Side-chain changes in a minibinder against a fasciclin domain-containing protein

The target is a fasciclin domain-containing protein from Sphingomonadales.

Target sequence: MFSKRAMAALAVPLMALTLAGCGSGAGNDAAANGTAAERPSDRTLADQLGSADGLDTVNDLARNAGLEDVLGGIGPYTIFAPTDAAFKAMGDDRISELKSDAMKAQDASLMTAHIVPGFLTTQDIENAIAANNGAVEMTTMADGKLTFSKEGGALVVTADNGAKATLTGSQTLASNGAIHPVSALLLPTEVAQAKTEQ

Starting binder sequence: MDKKDLPFSENSEIAKEIRFQLKNGLGQFLEKPLSEEEQDLIFEYIKKKSGGDVEETRRLLREVFSAPPKDREKYLKEYKKNV

Backbone model:
């Protein structure tokens, strides 16, 4: 299976090397075309998720799911992380239940449905949408599909079940991936109702 | 441990993760998935350039994932020169 040519993603034009590293160097000129590119942190996704404001619930669920090794590994992975506000729609009793030891498998299913292998900045997602006629599909770690599009200038992600969320706030670029806060759970009904048995 | 002592021998888990990402992550943005030969080429490139260093491996993977699809042939040639 050594016969295909690879497309390597934006290794040289990532511009994070020039935009973030120089401060005032020639590479910083590219920031005028969009925004000043955020330089990836030296800290992993596991560390960044644990220190992110407004992502306490998803951080707790990732730990309960046993995903620390994945999030602290080589990566890259991209997390579309529902905010604490997004979890509030579920209710405190349901959130407490999800954090229990009995729900480890359900938490793993929920979390992997929000994780895509790869390194995707906001700009990368926008570029992919444009290159694919306004919508691009990606496969999650749970083998589900997420479809990304732009609606009214906002980046929108739609799951297979029709659950829809908007990328909100600022992205976080870690040493081994990216975190994008999202406004809603991408699989809220089926995964969130796992309380029937466990 | 010197750089020559980091040839992925201690980092067999790193090698597995790199191959997982090349197989499952990078191809999602491509019209054509990476062939095994292309995956092996990029893997050998990362192995050689990183020397097994974790931080350098992460950086190189980010660069590989960020390379423009339209420049695919150019990047593959560059990887070949460096393996």
């Amino acid at each position: 299976m050594f016969s295909k040519r690879a497309m390597a993603a934006l290794a040289v034009p990532l511009m994070a090397l020039t935009l973030a590293g120089c401060g005032s160097g020639a590479g910083n000129d590219a920031a005028a075309n969009g925004t000043a590119a955020e330089r990836p942190s030296d800290r992993t996704l596991a560390d960044q998720l644990g220190s992110a404001d407004g992502l306490d619930t998803v951080n707790d669920l990732a730990r309960n799911a046993g995903l620390e090794d994945v999030l602290g590994g080589i990566g890259p992975y991209t997390i579309f992380a529902p905010t604490d506000a997004a979890f509030k729609a579920m209710g405190d009793d349901r959130i407490s239940e999800l954090k229990s030891d009995a729900m480890k498998a359900q938490d793993a299913s929920l979390m992997t449905a929000h994780i895509v292998p790869g390194f995707l900045t906001t700009q990368d997602i926008e570029n992919a949408i444009a290159a694919n006629n306004g919508a691009v599909e990606m496969t999650t770690m749970a083998d589900g599909k997420l479809t990304f599009s732009k609606e009214g200038g906002a980046l929108v992600v739609t799951a297979d079940n029709g659950a829809k969320a908007t990328l909100t706030g600022s992205q976080t670029l870690a040493s081994n991936g990216a975190i994008h806060p999202v406004s809603a759970l991408l699989l809220p009904t089926e995964v969130a109702q796992a309380k029937t048995e466990q | 441990m010197d750089k020559k002592d980091l040839p992925f021998s201690e980092n067999s888990e790193i090698a597995k993760e790199i191959r997982f990402q090349l197989k499952n992550g990078l191809g999602q943005f491509l019209e054509k998935p990476l062939s095994e030969e292309e995956q092996d080429l990029i893997f050998e490139y990362i192995k050689k350039k990183s020397g097994g260093d974790v931080e350098e491996t992460r950086r190189l993977l980010r660069e590989v994932f960020s390379a423009p699809p339209k420049d695919r042939e150019k990047y593959l040639k560059e990887y070949k020169k460096n393996v």

All structures and binding outcomes described here are computed predictions, and none has been measured in an experiment.

Q28Y+R62V in the binder is expected to lower affinity for the target. In helix 1, Q28 lies against target M138 and hydrogen-bonds to the T139 backbone, whereas tyrosine only grazes target R5. In helix 3, R62 reaches target P40 and F119 and bonds to the S175 backbone, while the short, nonpolar valine keeps only F119. The binder settles differently, and its E17 trades a bond to the target's I74 backbone for one to Y77. Either change could be responsible, so the starting design remains the running best.

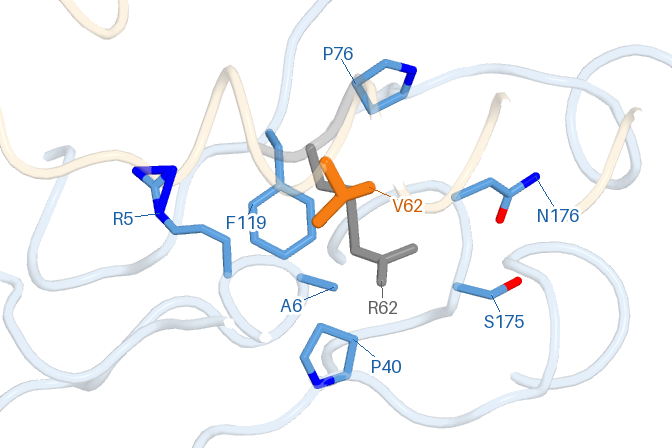
R62V near target P40, F119 and S175, with the old side chain in gray, the new one in orange and target residues in blue. Dashes in these pictures mark polar contacts in a single prediction; the text follows the consensus of the predictions, so the two can differ.

The next mutant modeled is I18V, and it appears to leave binding unaffected. Both isoleucine and valine at this helix 1 position just brush target I74, so the missing carbon probably has little to contribute. A shift in the binder brings its V54 against I74, with no evident benefit. The change is not kept.

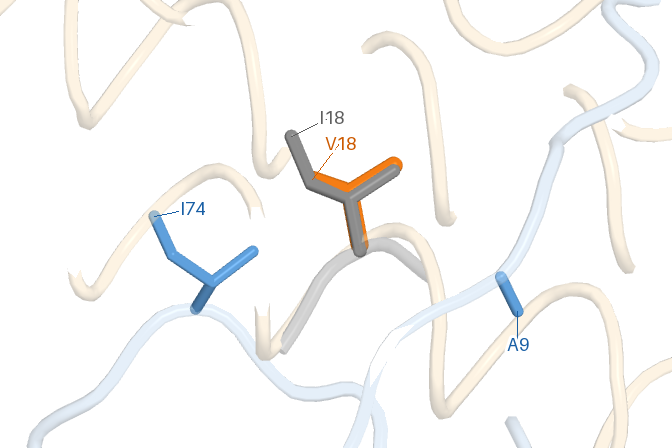
I18V with target A9 and I74, the old binder overlaid on the new pose.

Given Q28N+P68L, the mutant is expected to surpass the running best in binding. Asparagine offers the same amide as glutamine on a shorter stem, and it preserves the contact with target M138 and the bond to the T139 backbone. In helix 3, P68 rests on target P13, but leucine finds no lasting partner. The binder repositions, yet these contacts do not explain the gain, and neither change can be credited alone. Both are carried forward in the new running best.

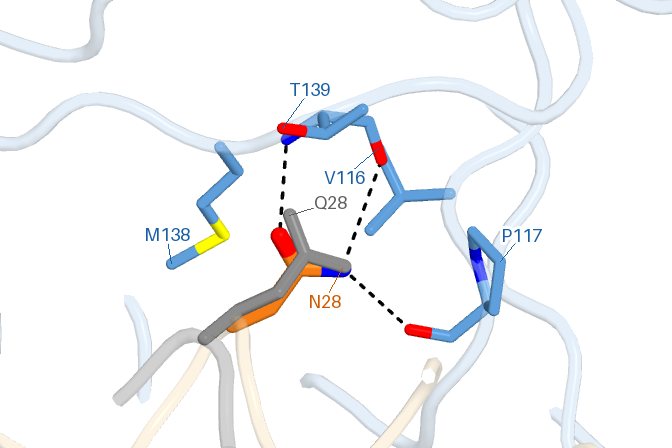
Q28N beside target P117, M138 and T139.

With Q21H included, the binder is predicted to underperform the running best. Q21, in helix 1, sits against target G75 and P76 and hydrogen-bonds to the P76 backbone. Histidine retains these interactions while adding a bond to the G75 backbone and contact with Y77. The contacts therefore do not account for the loss, although a rigid ring may be awkward so close to the target's main chain. Glutamine stays.

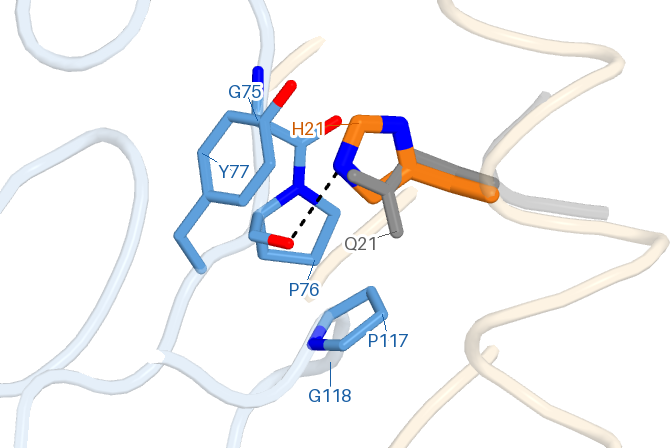
Q21H beside target G75, P76 and Y77.

When R62E is compared with the running best, the computed outcome is strongly negative for binding. R62 spans target P40, F119 and S175 and donates a hydrogen bond to the S175 backbone. Glutamate is shorter, carries the opposite charge and cannot donate such a bond. The mutant has no reliably predicted position on the target, which suggests that the arginine helps anchor the complex, and it is set aside.

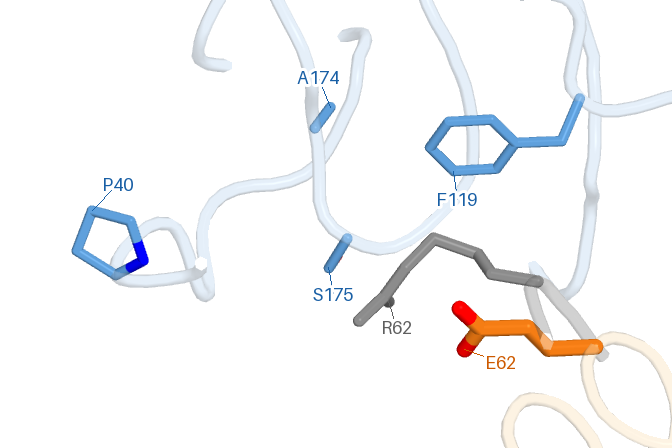
R62E with target P40, F119 and S175.

Given E17Q+F20V, predicted binding is diminished. Both positions are in helix 1. Glutamine preserves the bond from E17 to the target's I74 backbone but loses the close fit against that residue. The ring of F20 lies on target P117, a common pairing of aromatic and proline rings, while valine merely skims Y77. Binder L61 gains contact with I74, evidently without making up the difference. The two effects cannot be separated, and neither change is kept.

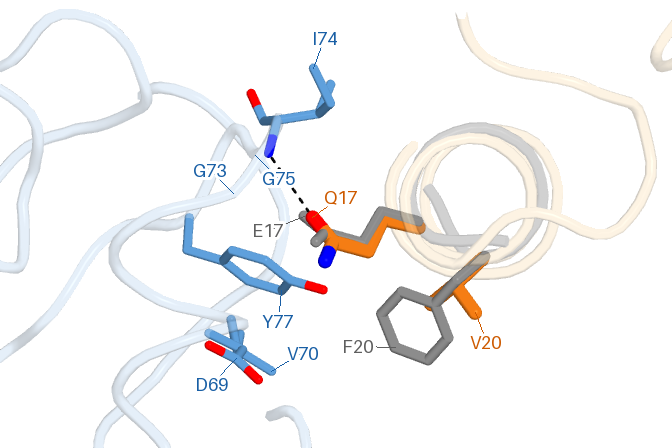
E17Q+F20V near target G73, I74, G75 and Y77, the old binder overlaid on the new pose.

F20L+N28L in the binder is expected to lower affinity sharply. Leucine at 20 gives up the contact with target P117. Leucine at 28 has no amide to bond to the target's T139 backbone, and it also leaves M138. The binder moves, and neither new side chain holds on to the target. Hydrophobic character alone seems a poor substitute for the original shapes and chemistry, though the share of each change is unknown. The running best stands.

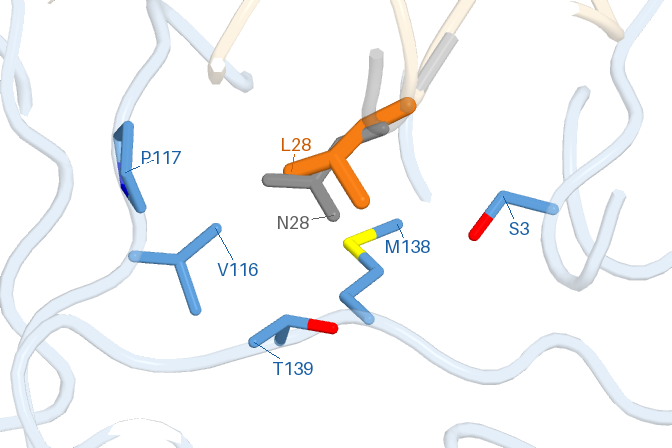
N28L near target P117, M138 and T139, the old binder overlaid on the new pose.

Modeled next is R58Y+L61I, in helix 3, and it appears to impair binding severely. R58 hydrogen-bonds to the backbone of target G72 and G73 while lying along I74, S175 and N176, and L61 covers target P76. Tyrosine is unlikely to reproduce the bonds of a flexible guanidinium-tipped chain, and isoleucine moves the branch point of leucine closer to the helix. Either could disturb the fit. No trustworthy arrangement of the complex emerges, and the pair is dropped.

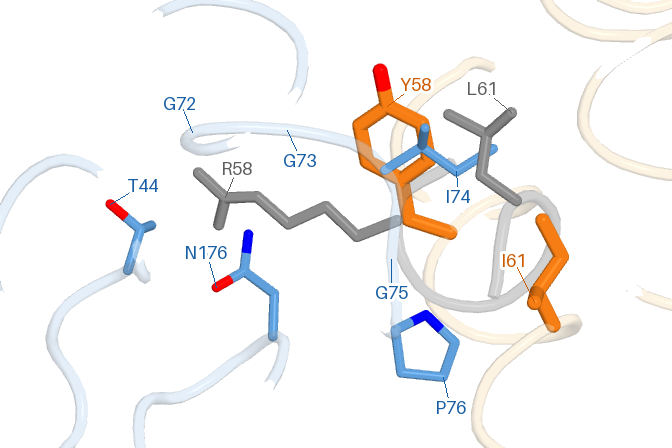
R58Y+L61I with target G72, G73, I74, P76 and N176.

Given N28L+R62A, the mutant is expected to fall far short of the running best in binding. Leucine removes the amide that bonds to target T139, and alanine removes nearly all of the chain that reaches target P40, F119 and S175. The binder can no longer be placed with confidence. Each change has a counterpart in an earlier loss, so neither can be singled out, and neither is retained.

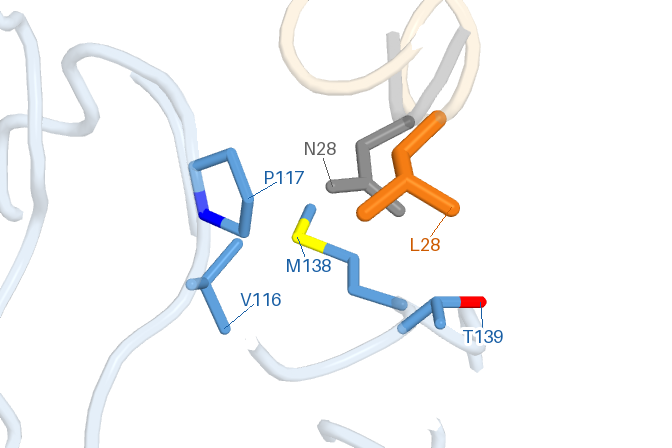
N28L near target M138 and T139, the mutant overlaid on the earlier design's pose.

With R58E included, the binder is predicted to underperform the running best by a wide margin. Glutamate still touches target I74 and S175, but it loses N176 and the bonds to the G72 and G73 backbone. Arginine can donate to backbone carbonyl oxygens, whereas a carboxylate would be repelled by them. As the binder shifts, its I14 leaves target I74, its R62 loses close contact with S175, and its E17 turns from the I74 backbone to Y77. This single change suggests that R58 helps align both helices, and the arginine stays.

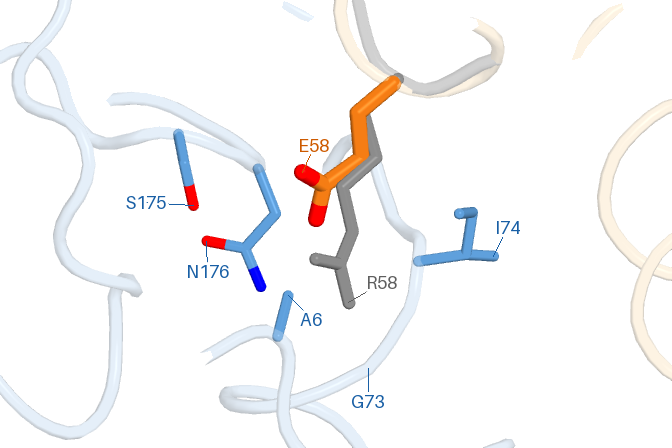
R58E with target G73, I74, S175 and N176, the old binder overlaid on the new pose.

For K4M against the running best, the computed outcome is flat for binding. The position lies in a loop near the binder's N-terminus, and neither lysine nor methionine makes sustained contact with the target. Exchanging a charge for a nonpolar group here probably goes unnoticed at the interface, and the change is not adopted.

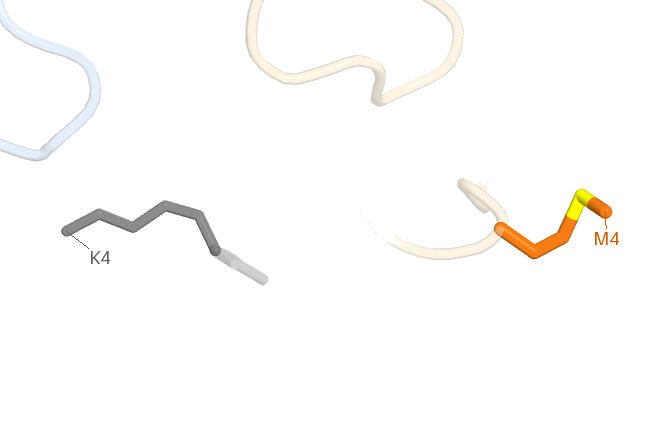
K4M, the old binder overlaid on the new pose, with no target residue near enough to draw.

Given R62N, predicted binding is greatly diminished, and the binder's placement becomes uncertain. Asparagine can donate hydrogen bonds and has no negative charge, but it is probably too short to bridge target P40, F119 and S175 as arginine does. The loss seen with glutamate is thus unlikely to be a matter of charge repulsion alone. R62 is retained.

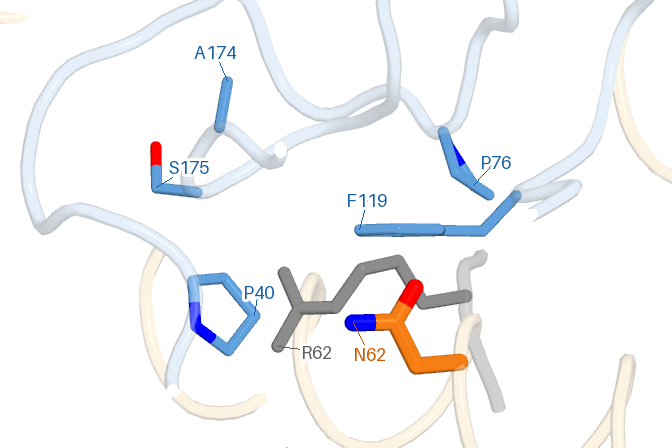
R62N with target P40, F119 and S175.

N28W+R58T in the binder is expected to lower affinity substantially. The bulky tryptophan keeps neither target M138 nor the bond to T139. Threonine touches target I74 and N176 but forms no bonds to G72 or G73. In the rearranged complex, the backbone of binder L26 bonds to that of target P117 and F119, while binder F29 leaves L120 and E17 again swaps the I74 backbone for Y77. New hydrogen bonds apparently do not repay the loss of the original ones, and the pair is discarded.

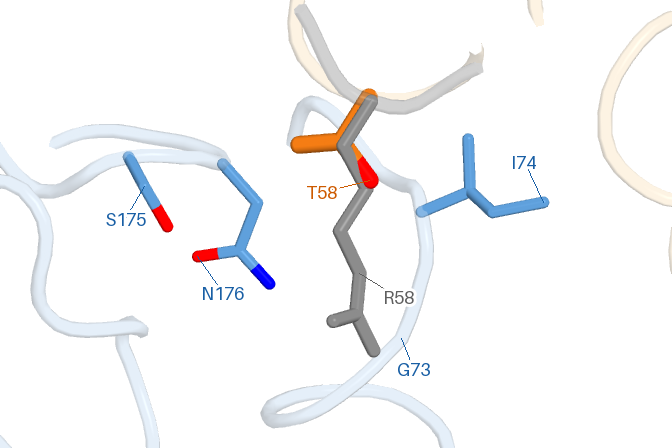
R58T with target G73, I74, S175 and N176, the old binder overlaid on the new pose.

The mutant modeled now is I14L+L22F, in helix 1, and it appears to impair binding severely. Leucine at 14 meets target I74 just as isoleucine does, and position 22 stays clear of the target with either side chain. These contacts do not explain so large an effect. The binder does move, bringing its F29 onto target A128 and breaking the bond from its E17 to the I74 backbone, so one or both changes may alter how the helix sits. Neither is kept.

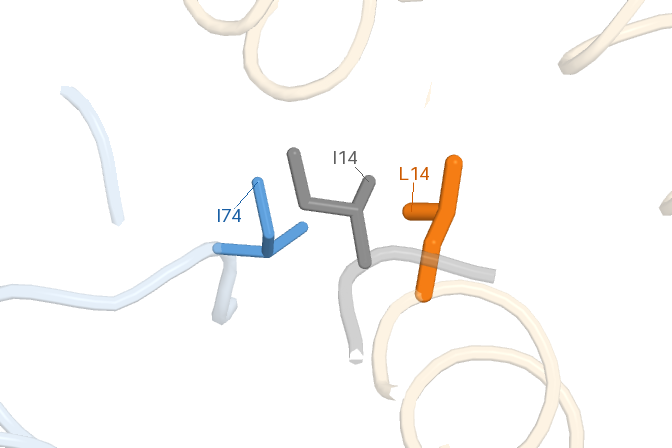
I14L beside target I74.

Given R62G, the mutant is expected to fall well short of the running best in binding, and no dependable complex is predicted. Glycine leaves no side chain to meet target P40, F119 or S175, and it may also loosen helix 3. Together with the other replacements here, this points to a need for arginine's reach and hydrogen bonding combined. The running best is unchanged.

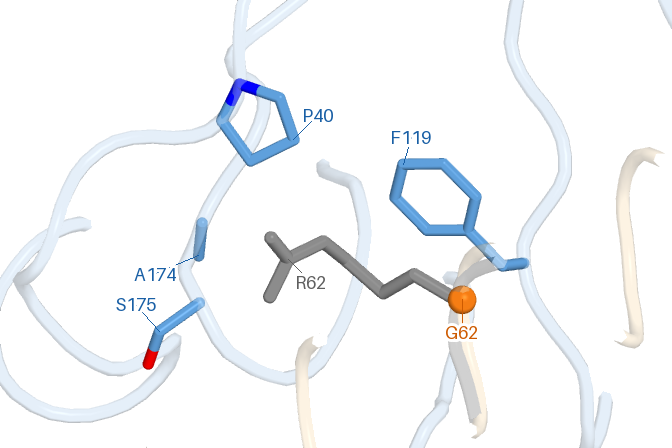
R62G near target P40, F119 and S175, the mutant overlaid on the earlier design's pose.

With Q21N included, the binder is predicted to outbind the running best. The shorter amide bonds to the backbone of target G75 in place of P76, stays against both residues and adds Y77. The binder adjusts so that its E17 gains contact with G73 and Y77 and bonds to Y77 without releasing the I74 backbone, although N28 loses its bond to target T139. Histidine also reached G75 and Y77, so those contacts alone are not the explanation. More likely, the smaller asparagine lets helix 1 sit more snugly. This mutant becomes the running best.

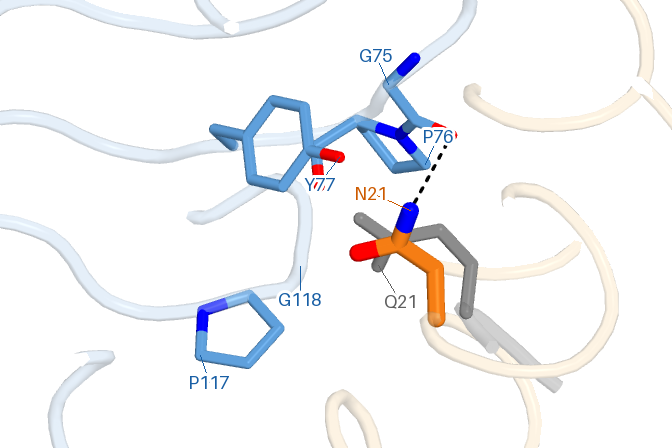
Q21N beside target G75, P76 and Y77.

When M1S+F65W is compared with the running best, the computed outcome is negative for binding. Neither residue at position 1 engages the target. In helix 3, tryptophan keeps the contacts of F65 with target P76 and G118 and extends to F119. The binder shifts and N28 regains its bond to T139, but its E17, F20 and N21 lose close contact with target Y77, P117 and G75, respectively. The larger ring may be levering helix 1 away, though it is not tested alone. Both changes are dropped.

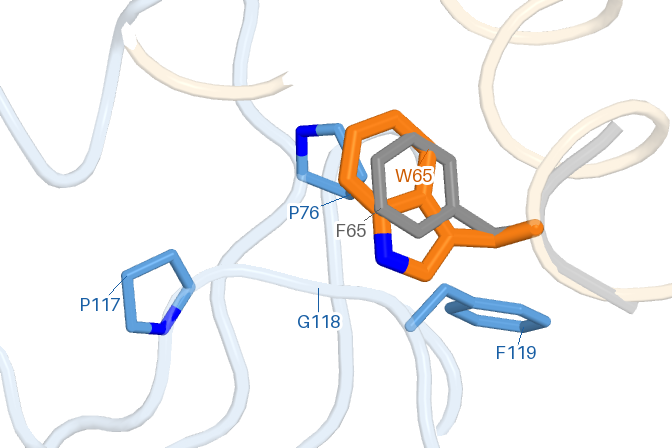
F65W with target P76, G118 and F119.

The best design overall carries Q21N+Q28N+P68L. It is predicted to bind far better than the starting design, with a confidently modeled interface.

Final binder sequence: MDKKDLPFSENSEIAKEIRFNLKNGLGNFLEKPLSEEEQDLIFEYIKKKSGGDVEETRRLLREVFSALPKDREKYLKEYKKNV

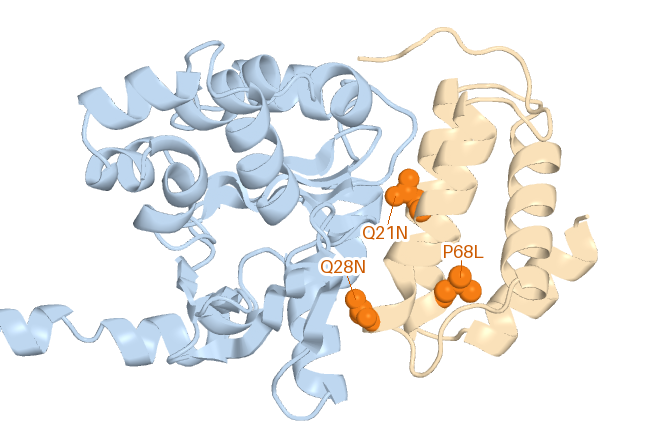
The final complex, with the target in pale blue, the binder in pale orange and the side chains that differ from the start as orange spheres.

The predictions favor a binder that pairs hydrogen bonds to this target's exposed backbone with well-fitted nonpolar contacts. In helix 3, they favor arginine at 58, bonding to target G72 and G73, and arginine at 62, spanning P40 and F119 and bonding to S175. In helix 1, they favor a small amide at 21 against target G75, P76 and Y77, alongside E17, which bonds to the I74 and G75 backbone and to Y77. Asparagine also suits position 28, where it ends up bonding to the target's E137 backbone, although its benefit is not separated from that of P68L.

Around these polar groups, binder I14, I18 and T57 surround target I74, while L61 and F65 cover P76. Binder F20 lies on target P117 and M141, and F29 meets L120, A128, V136 and M138. Valine at 18 and methionine at 4 appear tolerated but bring no gain. The predictions argue most strongly against replacing either arginine, and also against histidine at 21. On the weaker evidence of paired changes, they disfavor aromatic or leucine side chains at 28, smaller aliphatic ones at 20 and a larger ring at 65.